The target was 7,8-dihydroneopterin aldolase: MIVKQSKILLNNLRFHAFHGVLPQERVVGNDYVVSLDIACDLAKAMQSDDVGDTLNYAEVYQVVAAEMNEPCNLLEFLAGRMGSRLLETFPQIDELTLRIVKHNPPMGADCDGAGVEVHLINDKTELQTSVLS

The starting binder was a nanobody, numbered sequentially like the target: QVQLQESGGGLVQAGGSLRLSCTTSGFTDRIIADSWFRQAPGEEREFVGAIDWSDGTTDYADSVKGRFTISRDNAKNTFYLQMNSLKTEDTAVYYCARAGIDSEGKRKLVWGQGTQVTVSS

Co-folded model of the target and the binder:
Amino acid sequence: MIVKQSKILLNNLRFHAFHGVLPQERVVGNDYVVSLDIACDLAKAMQSDDVGDTLNYAEVYQVVAAEMNEPCNLLEFLAGRMGSRLLETFPQIDELTLRIVKHNPPMGADCDGAGVEVHLINDKTELQTSVLS
Amino acid sequence: QVQLQESGGGLVQAGGSLRLSCTTSGFTDRIIADSWFRQAPGEEREFVGAIDWSDGTTDYADSVKGRFTISRDNAKNTFYLQMNSLKTEDTAVYYCARAGIDSEGKRKLVWGQGTQVTVSS
Repeated sequence: MIVKQSKILLNNLRFHAFHGVLPQERVVGNDYVVSLDIACDLAKAMQSDDVGDTLNYAEVYQVVAAEMNEPCNLLEFLAGRMGSRLLETFPQIDELTLRIVKHNPPMGADCDGAGVEVHLINDKTELQTSVLS
Repeated sequence: QVQLQESGGGLVQAGGSLRLSCTTSGFTDRIIADSWFRQAPGEEREFVGAIDWSDGTTDYADSVKGRFTISRDNAKNTFYLQMNSLKTEDTAVYYCARAGIDSEGKRKLVWGQGTQVTVSS
């Protein structure tokens, strides 16, 4: 048997957090839903039944929770920071789809939420430090 | 531990003005924003407005925008709510609150005791 594709899913993680540019958002906060679709090789764990051979989604959750506990102005920045931390912490991740939705945003619209979704590829290449200017 | 005390509430006719004060004392490790809330009888406490500590940016609930103004006097450890063009629906207990982060990095919202504002027709 050959595993062509495998993923770990964390669906609709719920948080109350204080991201945003408005003082109301910083004082009252908003409800957020975070979802992850994590492409990684699960073939070894499928054979061994050993938690050490898989990506531990409880540890993934802890990284997500820590990022949600550190307020920032933009969901785009949060998605980039969270994505970078996840790929750095878990090198076995090949690809990551990350969706962050702010529910009931203070924008005057009657909507369930507004958010960002990013699809990240772990290129695993060492970038030149001179790229930073 | 920071403590907040409101003053300046009272009875005012519709169309009138009133200025509330919130005097702060004690210590907050890192201040995020100072704010006003209100609660009418039988209703949930609602956000009125806030002023960001670092840059002075203000934000208001839609129901008071253009009529209410928040300001701050750091030398007196006091912030204010100037209420103009008051309506009977502005009748409530008004609370000041400070959002801050304690020494353990935990977010805290500390409340005053409230001051009654009554707007008569």

All structures and effects on binding were computed rather than measured.

Tyrosine in place of Ala99, in the binder's CDR3, was predicted to make binding far inferior to that of the starting baseline. Alanine had rested against target Val27, whereas the mutant could not be placed reliably on the target. The site may have lacked room for a ring.

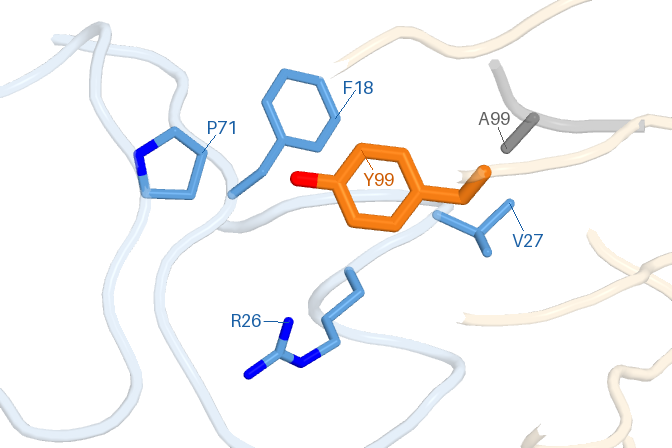
Tyrosine (orange) in place of Ala99 (gray), with target Phe18, Arg26, Val27 and Pro71 (blue). Each close-up shows one of several predicted models, with close polar atoms joined by dashes; the discussion ignores those that don't recur across predictions.

Phenylalanine in place of the same Ala99 seemed unfavorable to predicted binding. The penalty was smaller without the hydroxyl, but the binding mode remained uncertain, suggesting that aromatic bulk itself fitted poorly beside target Val27.

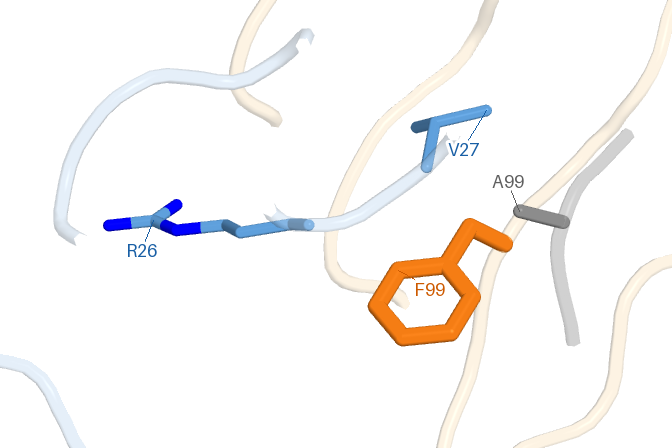
Phenylalanine in place of Ala99, with target Arg26 and Val27.

With leucine in place of Ile32, in CDR1, the modelled grip was tighter than before, and this mutant became the baseline. Isoleucine had only grazed target Arg26, while leucine packed against it, perhaps because its branch lies farther from the backbone. Binder Ile101 and Arg107 also gained contact with target Pro71. This packing apparently outweighed the loss of two links to target Arg26: a salt bridge from binder Asp52 and a hydrogen bond from Arg107 to its backbone.

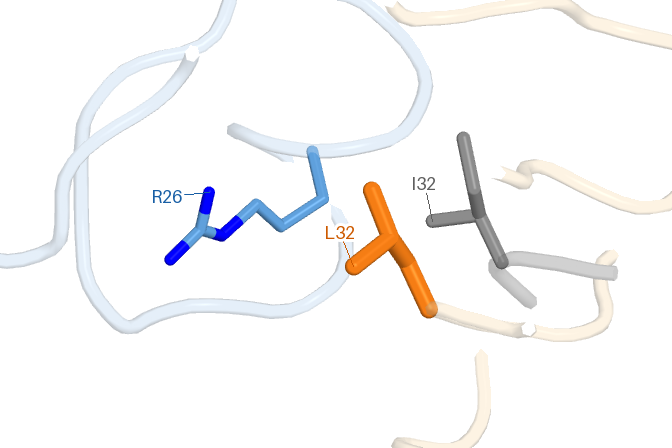
Leucine in place of Ile32, with target Arg26.

The computed outcome for methionine in place of Ala33 (CDR1) with tryptophan in place of Leu109 (CDR3) was a large loss against the new baseline. Both original residues had lightly brushed target Val27, and Ala33 also Pro23. Enlarging them gave no dependable complex, so light contact did not necessarily signal space to fill.

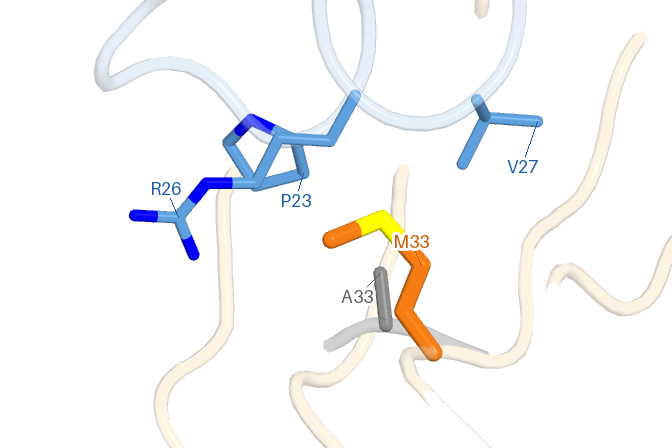
Methionine in place of Ala33, with target Pro23, Arg26 and Val27.

Phenylalanine in place of Ala33, with tryptophan in place of Ala50 and valine in place of Asp59 in CDR2, was predicted to make the binder far inferior to the baseline. Ala50 and Asp59 had lain against target Pro23, and Asp59 had hydrogen-bonded to the backbone of target Gln24. No convincing bound arrangement emerged. Crowding by the rings and valine's inability to make that bond were both plausible causes.

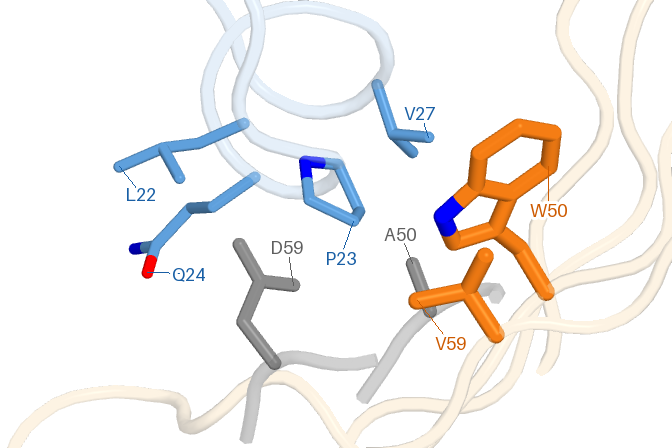
Tryptophan in place of Ala50 and valine in place of Asp59, with target Leu22, Pro23, Gln24 and Val27.

Leucine in place of Ala33, methionine in place of Ser35 (CDR1) and leucine in place of Gly105 (CDR3) appeared strongly unfavorable to modelled binding. Ser35 had packed against target Val27, with Ala33 nearby, while Gly105 had skimmed target Asn69, Glu70 and Pro71. All three residues grew, and the mutant's uncertain placement could not be traced to any one of them.

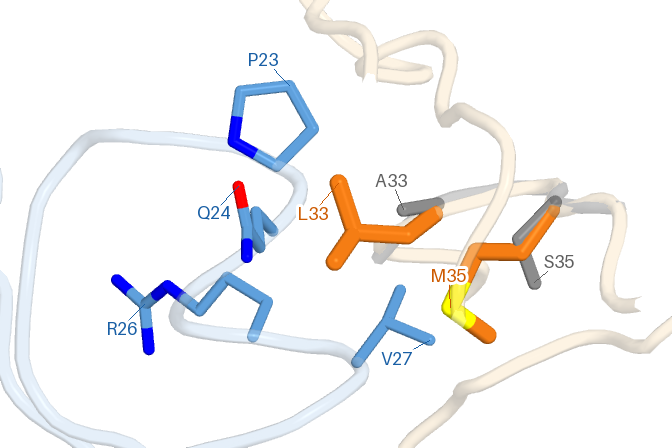
Leucine in place of Ala33 and methionine in place of Ser35, overlaid on the baseline pose, with target Pro23, Gln24, Arg26 and Val27.

With glutamate in place of Ala33, arginine in place of Ala50 and lysine in place of Arg107 (CDR3), the expected grip was much looser than before. The alanines had sat by target Pro23, and Arg107 against target Phe18 and Pro71. The mutant had no well-defined interface, possibly because long, charged side chains suited the nonpolar proline poorly, although the mutations' effects were confounded.

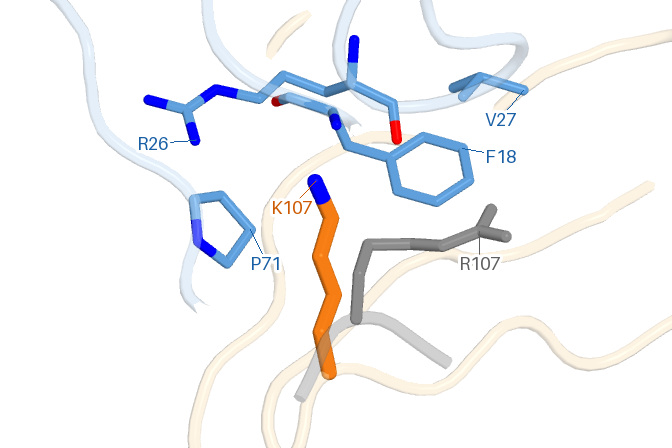
Lysine in place of Arg107, overlaid on the baseline pose, with target Phe18, Arg26, Val27 and Pro71.

For lysine in place of Arg107 alone, the predicted outcome was a large loss. This mutation sufficed to leave the complex unresolved despite preserving the charge. Target Phe18 and Pro71 probably favored arginine's flat guanidinium group, a packing surface that lysine lacks.

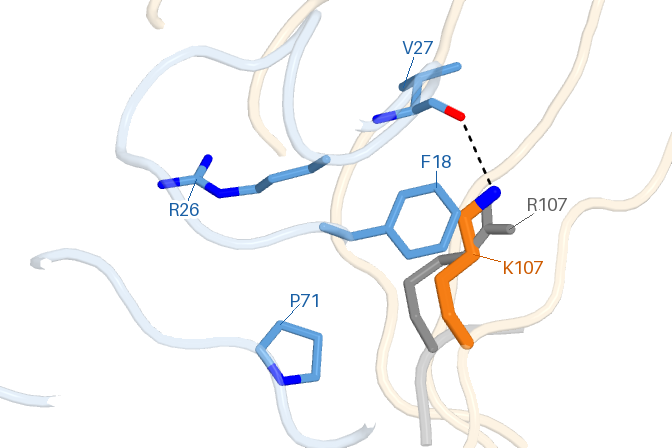
Lysine in place of Arg107, with target Phe18, Arg26, Val27 and Pro71.

Asparagine in place of Asp52 and aspartate in place of Thr57, both in CDR2, with tyrosine in place of Arg107, made the binder superior in computed binding, and all three entered the baseline. Asp52 and Thr57 had hardly reached target Pro23, but both replacements packed against it. Asn52, whose amide can donate hydrogen bonds as well as accept them, also bonded to target Arg26 and the backbone of target Val21.

Tyr107 kept the contacts with target Phe18 and Pro71, consistent with a preference for flat side chains. It also lay against target Arg26, hydrogen-bonded to that residue's backbone, and formed a bond between its own backbone and that of target Asn69. Elsewhere, binder Leu32 reached target Pro71, and framework Phe47 reached target Val27. No single mutation could be credited.

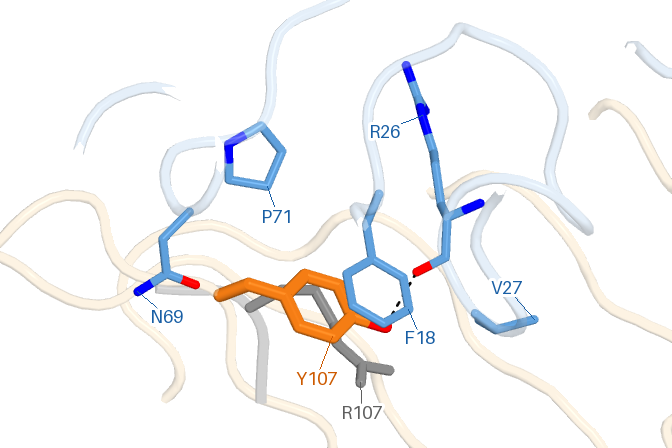
Tyrosine in place of Arg107, with target Phe18, Arg26, Val27, Asn69 and Pro71.

Isoleucine in place of Ser35, glutamate in place of Ser54 (CDR2) and asparagine in place of Asp59 seemed highly unfavorable to predicted binding. Ser54 had scarcely met target Arg26, but Ser35 had contacted target Val27, and Asp59 target Pro23 and Gln24. The absence of a trustworthy complex may have reflected crowding at position 35 or altered hydrogen bonding at 59.

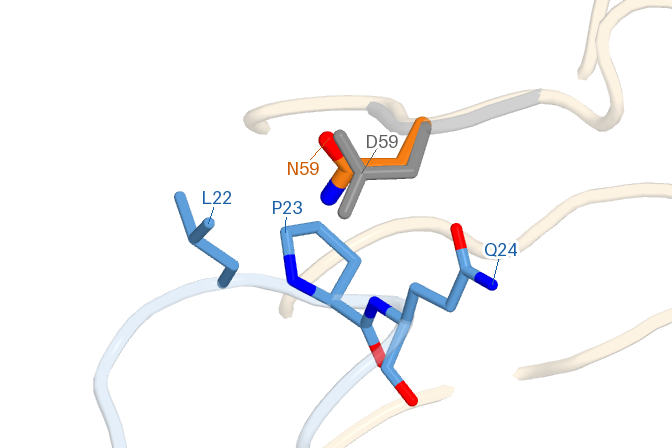
Asparagine in place of Asp59, overlaid on the baseline pose, with target Leu22, Pro23 and Gln24.

The mutant with asparagine in place of Asp59, alanine in place of Gly105 and isoleucine in place of Tyr107 had a far looser modelled grip than the baseline. Its position on the target was unclear. Isoleucine offered neither a ring for target Phe18 nor a hydroxyl for the Arg26 backbone, though the mutation at 59, shared with the preceding mutant, was also suspect.

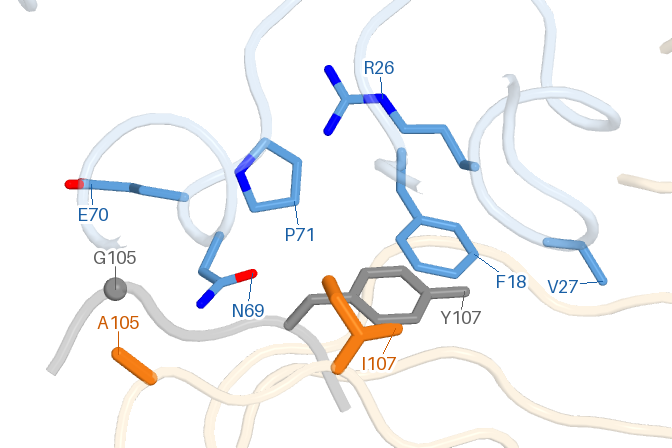
Isoleucine in place of Tyr107 and alanine in place of Gly105, with target Phe18, Arg26, Asn69, Glu70 and Pro71.

The computed result for aspartate in place of Asn52, serine in place of Asp57 and arginine in place of Tyr107 was a loss. Asp52 formed a salt bridge with target Arg26 but lacked the bond to target Val21, and Ser57 only brushed target Pro23. Of tyrosine's partners, Arg107 retained just target Phe18, while binder Leu32 lost target Pro71. The salt bridge apparently could not compensate.

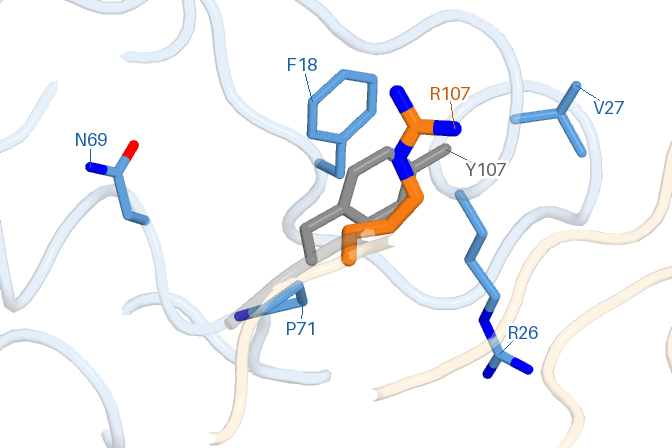
Arginine in place of Tyr107, with target Phe18, Arg26, Val27, Asn69 and Pro71.

Tryptophan in place of Asp57 left predicted binding on par with the baseline, and aspartate was retained. Both side chains packed against target Pro23, suggesting that this position tolerated bulk and did not need a charge.

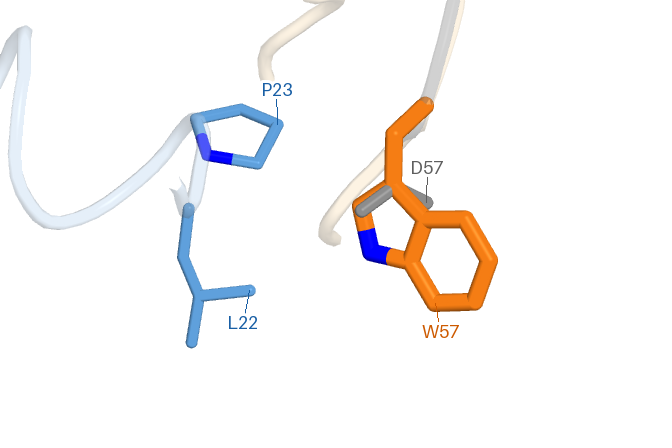
Tryptophan in place of Asp57, with target Leu22 and Pro23.

Leucine in place of Ala33, serine in place of Asn52 and glutamine in place of Thr58 (CDR2) appeared very unfavorable to computed binding. Ala33 and Thr58 had met the target only lightly, around Pro23, whereas Asn52 had hydrogen-bonded to target Arg26 and the Val21 backbone. The mutant settled into no reliable orientation. Serine may have been too short to keep those bonds, or leucine too bulky, as every mutant that enlarged position 33 had fared poorly.

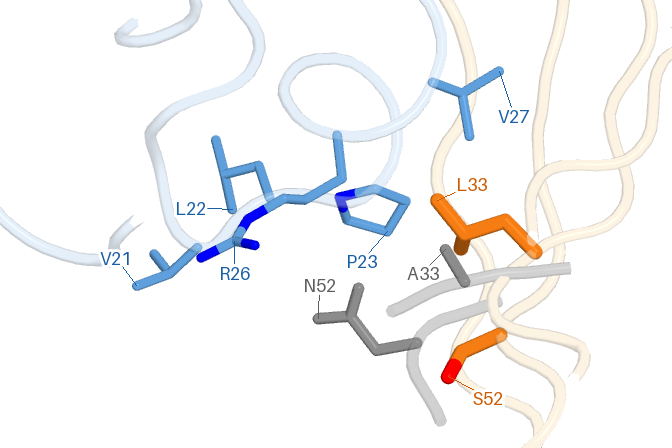
Serine in place of Asn52 and leucine in place of Ala33, with target Val21, Leu22, Pro23, Arg26 and Val27.

With aspartate in place of Ser54 and tyrosine in place of Gly105, the modelled grip was tighter than the baseline's, and both were kept. The original residues had made only glancing contact, whereas Asp54 formed a salt bridge with the positively charged target Arg26 and Tyr105 packed against target Glu70. Either contact, or both, could have supplied the gain.

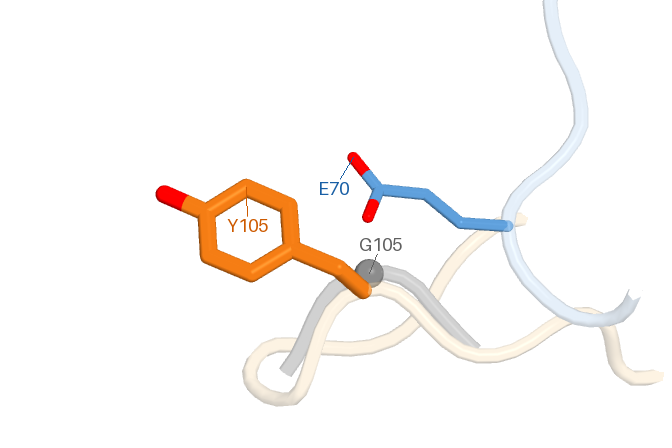
Tyrosine in place of Gly105, with target Glu70.

This mutant was the best overall, with a confidently modelled interface and far better predicted binding than the starting nanobody. It carried the new residues Leu32, Asn52, Asp54, Asp57, Tyr105 and Tyr107: QVQLQESGGGLVQAGGSLRLSCTTSGFTDRILADSWFRQAPGEEREFVGAINWDDGDTDYADSVKGRFTISRDNAKNTFYLQMNSLKTEDTAVYYCARAGIDSEYKYKLVWGQGTQVTVSS

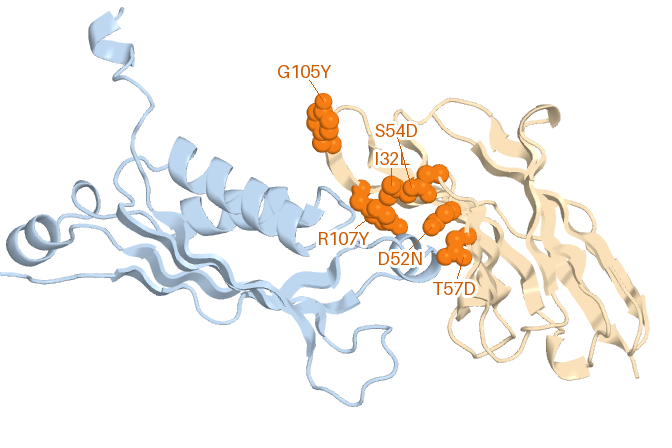
The final complex, with the target in pale blue, the binder in pale orange and the mutated side chains as orange spheres.

Overall, the predictions favored surrounding target Arg26 with leucine at binder position 32, a hydrogen-bonding amide at 52, a carboxylate at 54 and tyrosine at 107. That tyrosine also covered target Phe18 and, with binder Leu32 and Ile101, target Pro71, while a second tyrosine at 105 reached target Glu70. Framework Phe37 and Phe47 supplied aromatic packing for target Val27 and Val28. Binder Ala50, Asp59 and the more permissive position 57 met target Pro23, with Asp59 also bonding to the backbone of target Gln24.

The predictions argued most directly against aromatic rings at binder position 99 and lysine at 107. On the weaker evidence of combined mutations, they also favored keeping positions 33, 35 and 50 small, retaining Asp59 and avoiding isoleucine at 107.